The target is a protein-tyrosine-phosphatase from Vibrio.

Target sequence: MLVICTGNICRSPYGEYKLRKLFPELTISSAGLDTDINRLVGKRADSVAVRIAEESQIDLRSHRAKQLTEHMLQSNDFILVMEAKHMESICDTFPSIKHKVFMFSHWVGATAIEDPYKRGELNFRLAFTLIDDAAEAWVEKWRTEIS

Starting minibinder: QEEEEEEEEELDELFQEYYEASEEGDEEEKEEAEQKLRRRFRKMKKKARKRPKFRKRLRRKAKMYELLYEAYLKRLN

In silico complex, binder last:
């Protein structure tokens, strides 16, 4: 599973680490659409993200931001995005992977997980709460026998 | 190992076939592809149960494609 947001410093690192905690048997990774152009490659997660994640026993301190590549898209069975515009951008550029791109919030209303970057602690809490609910719904679907 | 790769390719091809038929609105092709996909899920689950050396990986891959299929059905509804 590959989790995508814009910068790979707030939403997708938390989504990655949350899913990895819930899915220890799966390979989970994350990347950003604009990580390189925003000069974020190799940077740590946002300091507010790190602090809020600790409240849920999620340690983001080891995270380093990565730029999304075509190889990452092709090598993952699921591509999970935070907003509809992320889906549109990826699918327009790489139409062959449309069949495996979904909203991170797919099972909990498929609503955007809004960018909390520089919008205050409340917006991080709202985004991370929705990420928590969405990640748990993916685990529930995974546990359910599908015929 | 070569058997595992062949089975993974078959699942990806079947799901791609289903996806394309669904997006084009070809209901006959969609139903045919869906039947093939469901039969493949069942076969892989049986193989995973009976093949202990590769059981864990085969079972995980089959479940991943079943989840992908169910996620797509959710989008349609």
């Amino acid at each position: 599973m590959l989790v995508i947001c814009t910068g790979n410093i707030c939403r997708s690192p938390y989504g990655e680490y949350k899913l990895r905690k819930l899915f220890p048997e799966l390979t989970i990774s994350s990347a950003g659409l604009d990580t390189d152009i925003n000069r974020l490659v190799g940077k740590r997660a946002d300091s507010v993200a790190v602090r809020i994640a600790e409240e849920s026993q999620i340690d983001l301190r080891s995270h380093r931001a990565k730029q999304l590549t075509e190889h990452m898209l092709q090598s993952n069975d699921f591509i999970l995005v935070m907003e509809a515009k992320h889906m549109e951008s990826i699918c327009d550029t790489f139409p062959s992977i449309k069949h495996k791109v979904f909203m991170f919030s797919h099972w909990v209303g498929a609503t955007a997980i809004e960018d909390p970057y520089k919008r205050g602690e409340l917006n991080f809490r709202l985004a991370f709460t929705l990420i928590d609910d969405a990640a748990e719904a993916w685990v529930e679907k995974w546990r359910t026998e599908i015929s | 190992q070569e058997e595992e790769e062949e089975e993974e390719e078959e699942l990806d091809e079947l799901f791609q076939e289903y996806y394309e038929a669904s997006e084009e609105g070809d209901e006959e092709e969609k139903e045919e592809a869906e039947q093939k996909l469901r039969r493949r899920f069942r076969k892989m689950k049986k193989k995973a149960r009976k093949r202990p050396k590769f059981r864990k990986r085969l079972r995980r891959k089959a479940k991943m494609y079943e989840l992908l299929y169910e996620a797509y059905l959710k989008r349609l509804n």

All structures and binding effects here are computed rather than measured, and they may be mistaken.

## Round 1: L67F

Q: What does L67F do in the binder's third helix?

A: It scores far below the start, which remains the working design. L67 rests against the target's F78, W138 and K141. Phenylalanine might seem suited to those aromatic neighbors, but the variant has no reliable modelled placement, so contacts cannot explain the drop.

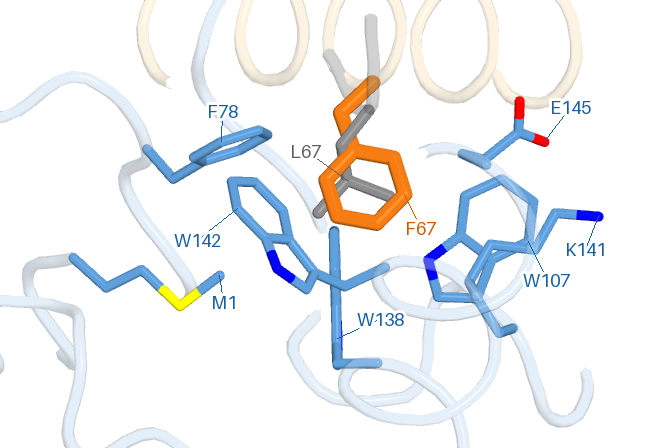
L67F near the target's F78, W138 and K141, with the old side chain gray, the new one orange and target residues blue. Dashes in these pictures mark polar contacts in a single prediction; the discussion ignores those that don't recur across predictions.

## Round 2: Four changes in helix 3

Q: How do K61R, L67I, Y72W and K74R fare together?

A: The variant is a much poorer predicted binder and is dropped. On the target, the original K61 forms a salt bridge with D77, L67 meets the patch around F78, Y72 grazes F102, and K74 lies against H106 and W107. No dependable complex emerges afterward, and no single change can be blamed.

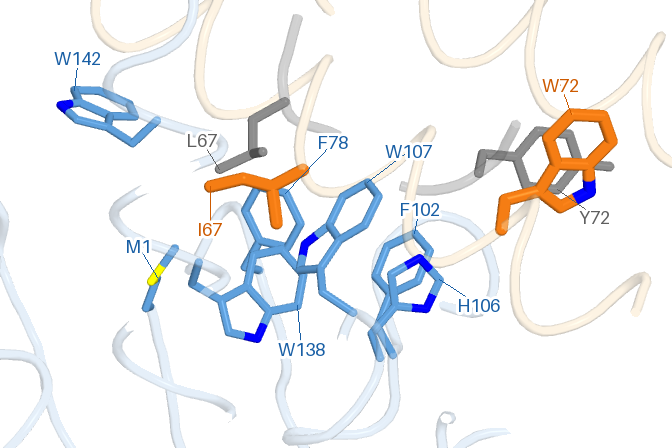
L67I and Y72W, overlaid on the earlier design's pose, near the target's F78, F102 and W138.

## Round 3: F15L

Q: What happens with F15L in the first helix?

A: The design is predicted to bind more weakly, so F15 stays. Its ring sits against the target's H99. The variant's position is uncertain, but leucine may offer the histidine too little flat surface.

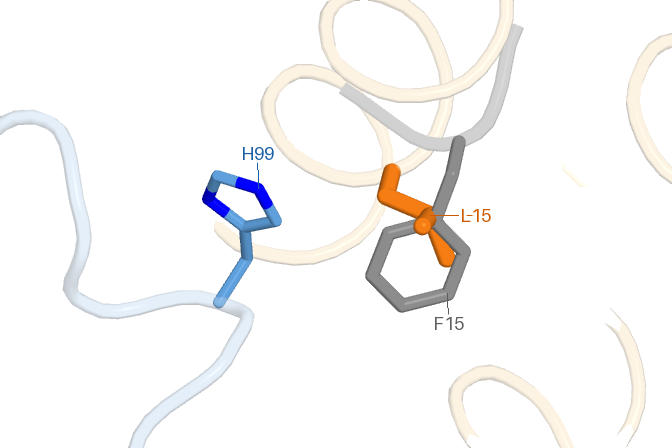
F15L beside the target's H99.

## Round 4: Y72L

Q: And Y72L, toward the end of helix 3?

A: This scores above the start and becomes the working design. Tyrosine only brushes the target's F102, whereas leucine nestles against both F102 and H99, suggesting that a compact nonpolar side chain fits better.

Elsewhere, the binder's D12 gains a hydrogen bond to the target's H99, and R75 gains one to the K98 backbone. The binder's K45, R60 and E66 each lose a contact.

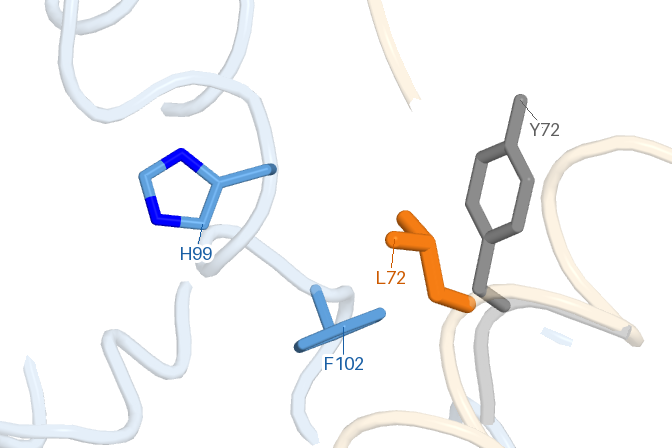
Y72L with the target's H99 and F102.

## Round 5: R75M

Q: What comes of R75M, near the binder's C-terminus?

A: It scores far below the working design and is discarded. R75 hydrogen-bonds to the target's backbone at K98 and V101 and leans on F102. Methionine's side chain cannot donate those bonds, which may be why the variant finds no convincing placement.

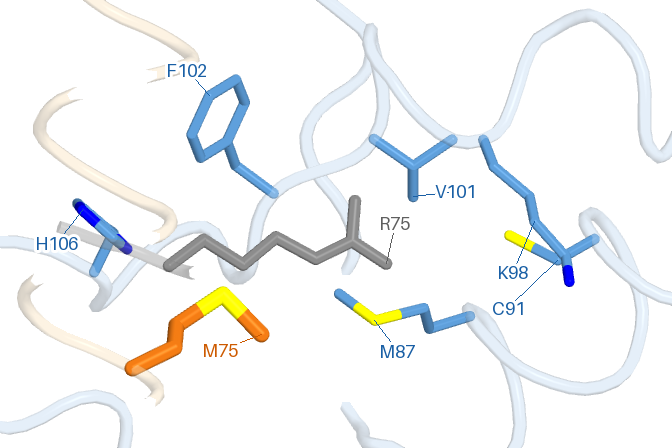
R75M near the target's K98, V101 and F102.

## Round 6: D12E and Y19F

Q: How does helix 1 respond to D12E with Y19F?

A: The pair gives a poorer predicted binder, and neither is kept. E12 preserves the hydrogen bond to the target's H99, and F19 still lies against K98 and H99. The binder's Q16 even adds a bond to the target's S96 backbone, so the contacts leave the decline unexplained.

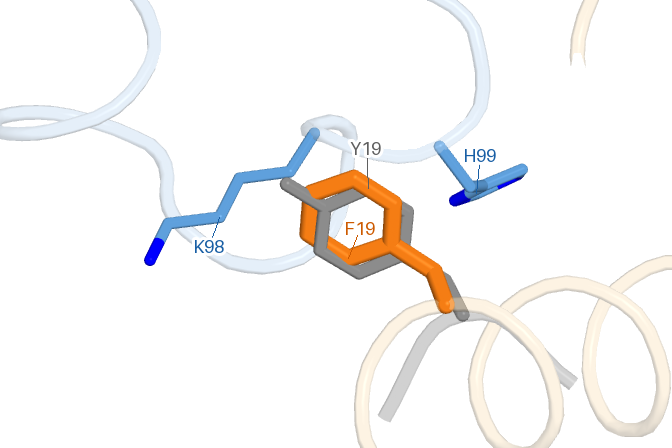
Y19F beside the target's K98 and H99.

## Round 7: Y19L and R60I

Q: What about Y19L together with R60I?

A: This version is predicted to bind more weakly and is set aside. L19 still reaches the target's H99 but loses K98. In helix 3, I60 keeps the target's W142 but gives up E25 and L26. Both shorter side chains cover less of the target, and either could contribute.

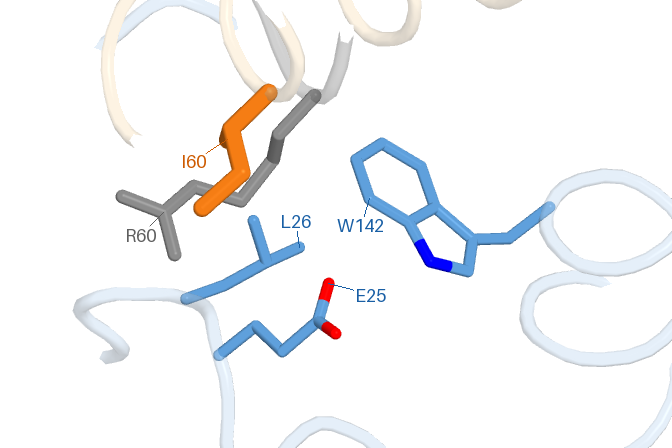
R60I near the target's E25, L26 and W142.

## Round 8: L67F and L76F

Q: With L72 in place, what do L67F and L76F do?

A: They make a better predicted binder, and both enter the working design. F67 keeps leucine's contacts with the target's F78, W138 and K141 and adds W142. Position 76 has no lasting contact before or after. The binder's R60 and R75 shed some contacts.

Fuller packing among aromatic rings is a plausible cause. Yet L67F alone did badly in round 1, so its value seems to depend on L72, F76 or both.

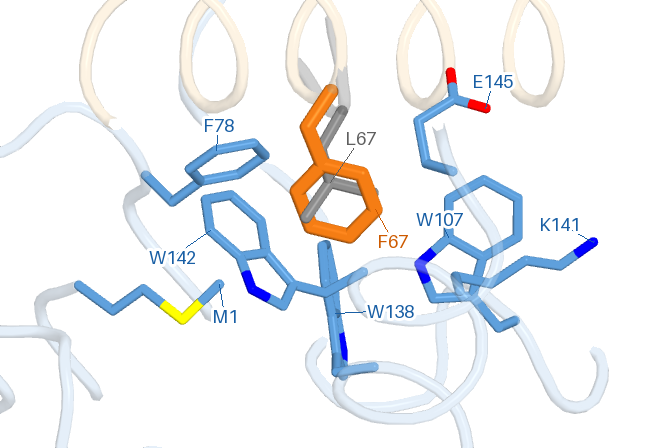
L67F among the target's F78, W138, K141 and W142.

## Round 9: E66P

Q: What is the effect of E66P, within helix 3?

A: The variant scores far below the working design, so E66 remains. The glutamate only skims the target's E145 and I146. Proline lacks the backbone NH that a helix relies on and probably distorts this one, which would fit the absence of a trustworthy modelled complex.

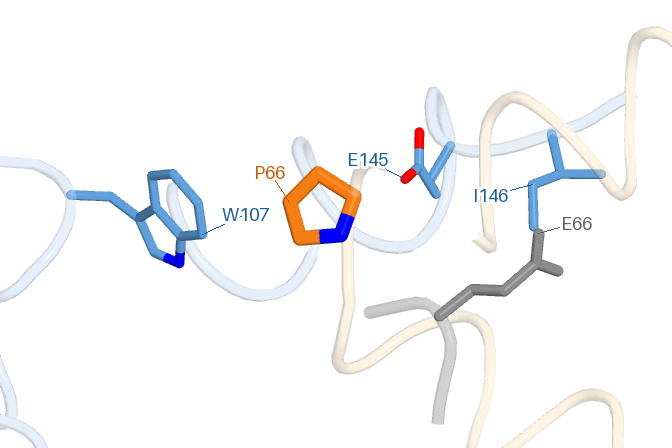
E66P, overlaid on the earlier design's pose, near the target's E145 and I146.

## Round 10: Y19H

Q: How does Y19H fare on its own?

A: It yields a much poorer predicted binder and is not kept. Histidine touches the target's K98 and H99 just as tyrosine does, and a few contacts even appear elsewhere. Its smaller, more polar ring may pack less well, but the contacts do not account for so large a fall.

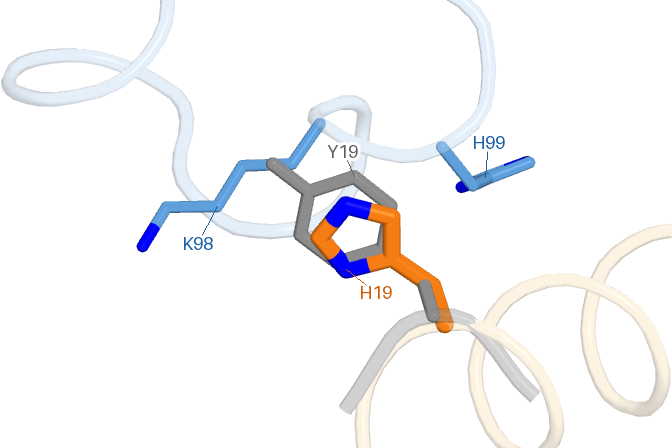
Y19H beside the target's K98 and H99.

## Round 11: Q16R

Q: What does Q16R bring to helix 1?

A: It scores about level with the working design, which keeps Q16. Both side chains rest on the target's S96 and H99, and the added positive charge finds no new partner.

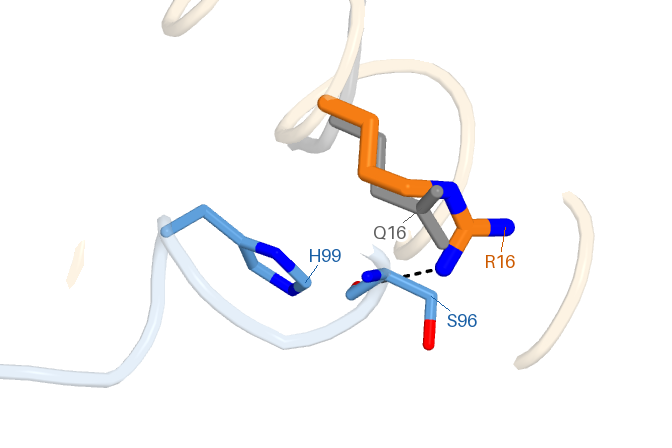
Q16R with the target's S96 and H99.

## Round 12: Four changes across two helices

Q: Where do F15L, F67M, L68M and E70D leave the design?

A: It is predicted to bind far more weakly, and all four are dropped. L15 nearly loses touch with the target's H99, while M67 retains the partners of F67. M68 keeps the target's F78 but trades F102 for D77 and K100. D70 gains a salt bridge to the target's K141 and touches W107 and I146.

Losing two aromatic rings may outweigh those gains, though only F15L has been tried alone.

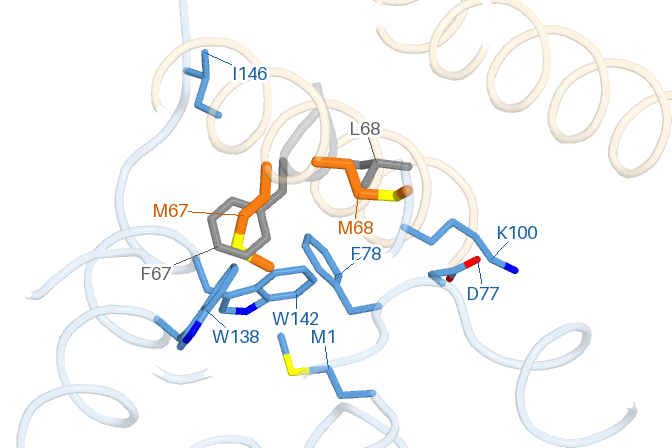
F67M and L68M near the target's D77, F78, K100, W138 and W142.

## Round 13: Positions 16, 60, 61 and 70

Q: What follows from Q16S, R60L, K61R and E70L?

A: The result is predicted to bind more tightly and becomes the working design. S16 swaps packing against the target's S96 and H99 for a hydrogen bond to H99. L60 settles on the target's W142, which arginine only grazed. R61 forms a salt bridge with the target's D77, where lysine had no stable contact.

E70 sat near the target's E145, a like charge. L70 removes that likely repulsion and lies against W107 and E145. Each change makes chemical sense, but the credit belongs to the group.

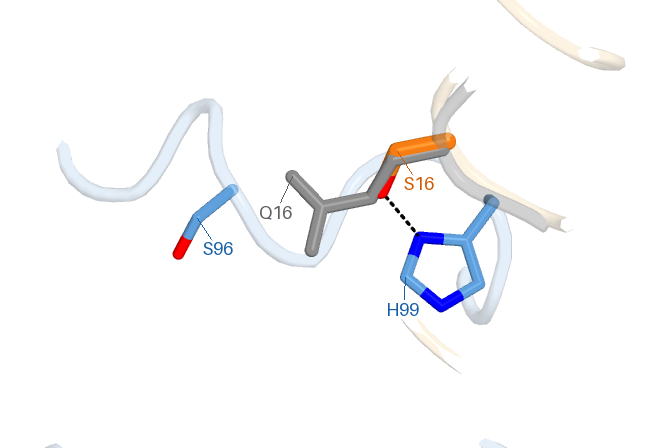
Q16S beside the target's S96 and H99.

## Round 14: F15V

Q: What difference does F15V make?

A: It scores below the working design, so F15 is retained. Valine still touches the target's H99, but the binder's S16 loses its hydrogen bond to that residue and L72 loses contact with it. Although a few other contacts form, the larger ring seems to support this cluster better.

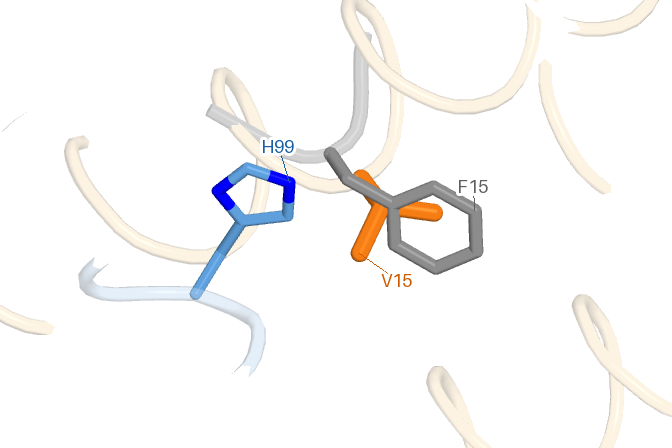
F15V next to the target's H99.

## Round 15: D12P and M64H

Q: How do D12P and M64H work out?

A: Together they make a far poorer predicted binder and are discarded. Position 12 hardly meets the target's H99 either way. M64 spans the target's L26, D77, F78 and W142, whereas histidine reaches only L26 and W142. Lost packing, a proline straining helix 1, or both could be responsible.

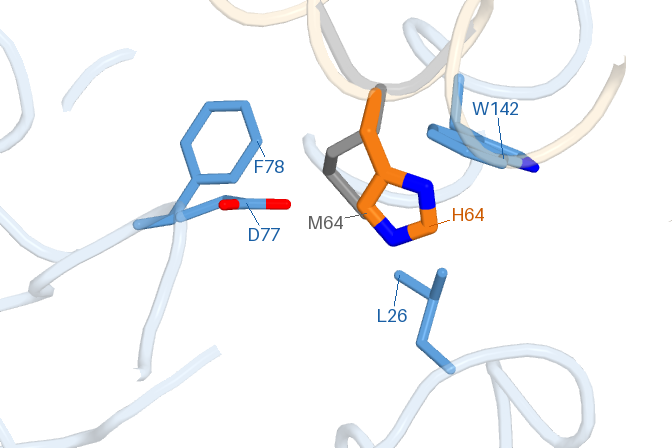
M64H near the target's L26, D77, F78 and W142.

## Round 16: K63R and Y65F

Q: What happens when K63R is paired with Y65F?

A: Predicted binding is essentially unchanged, and the working design stays as it is. R63 keeps lysine's packing and backbone hydrogen bond with the target's W142, adding contact with I146. F65 merely brushes the target's D77, while the binder's L68 loses the target's H99. These conservative swaps appear to alter little overall.

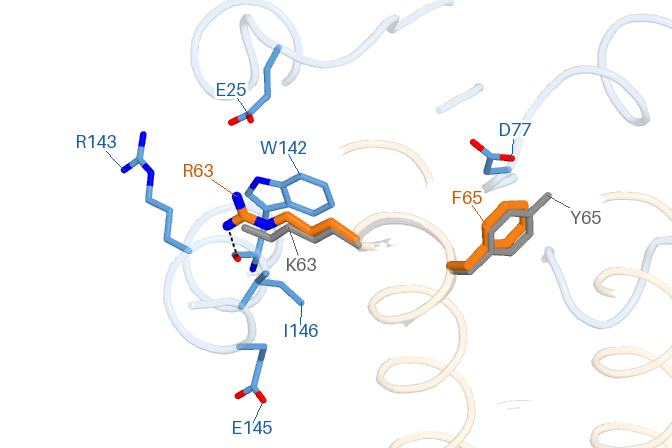
K63R and Y65F near the target's D77, W142 and I146.

## Round 17: F15Y and E66D

Q: And F15Y alongside E66D?

A: The pair scores far below the working design and is left behind. Y15 lies against the target's H99 as phenylalanine does. E66 has no regular partner, but D66 sits near the target's negatively charged E145. Repulsion, aspartate's weaker helix preference or the added tyrosine hydroxyl could each play a part.

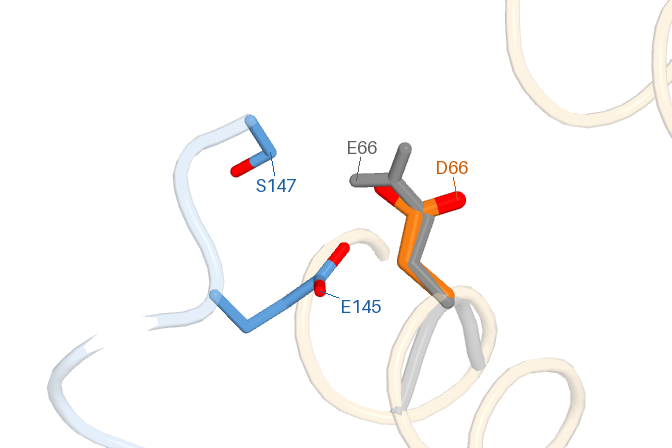
E66D near the target's E145 and S147.

## Round 18: Positions 19, 60, 61 and 67

Q: What is the result of Y19K, L60Y, R61K and F67Y?

A: The variant is predicted to bind much more weakly, and none of the changes is adopted. The original residues all engage the target: Y19 at K98 and H99, L60 at W142, R61 at D77, and F67 in the aromatic patch. Without a credible placement for the variant, the cause remains open.

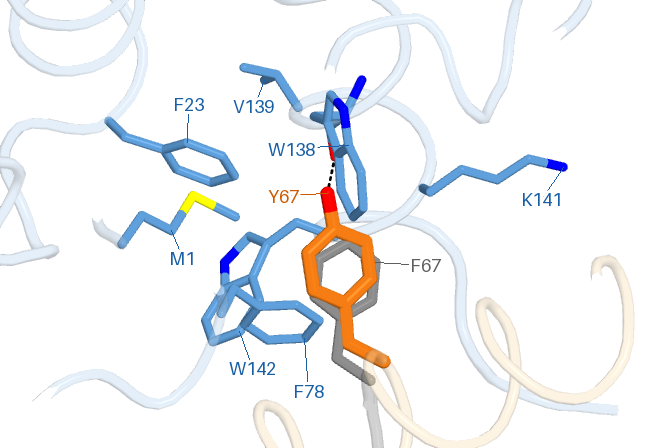
F67Y among the target's F78, W138, K141 and W142.

## What this target wants

The best design comes from round 13 and is a far better predicted binder than the start, with a confidently modelled interface. It carries Q16S, R60L, K61R, L67F, E70L, Y72L and L76F.

Final sequence: QEEEEEEEEELDELFSEYYEASEEGDEEEKEEAEQKLRRRFRKMKKKARKRPKFRKRLRLRAKMYEFLYLALLKRFN

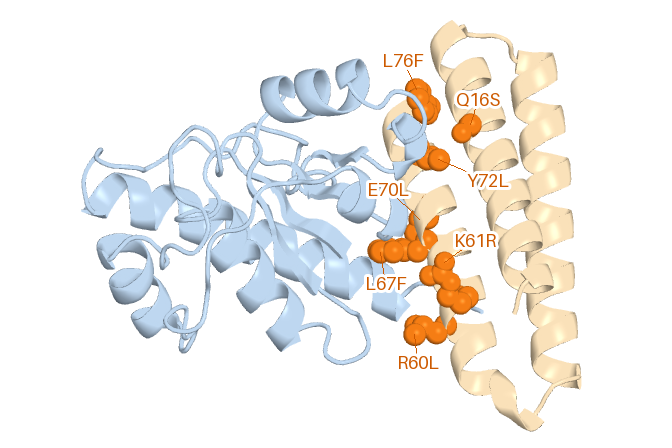
The final complex, with the target pale blue, the binder pale orange and side chains that differ from the start as orange spheres.

The predictions favor a nonpolar face on helix 3. The binder's L60, M64, F67 and L68 cover the target's patch around F78, W138 and W142, L70 meets W107, and L72 fits against H99 and F102. Of these changes, only Y72L shows a gain on its own, and F67 depends on its context.

Polar contacts complete that face. The binder's R61 pairs with the target's D77, while K63, A71 and R75 bond to the target's backbone at W142, H106 and V101. On helix 1, the predictions favor F15 and Y19 against the target's H99, with S16 supplying a hydrogen bond.

They argue against smaller side chains at binder position 15, replacing Y19 or R75, and proline within the helices. More tentatively, they also discourage placing acidic side chains close to the target's E145.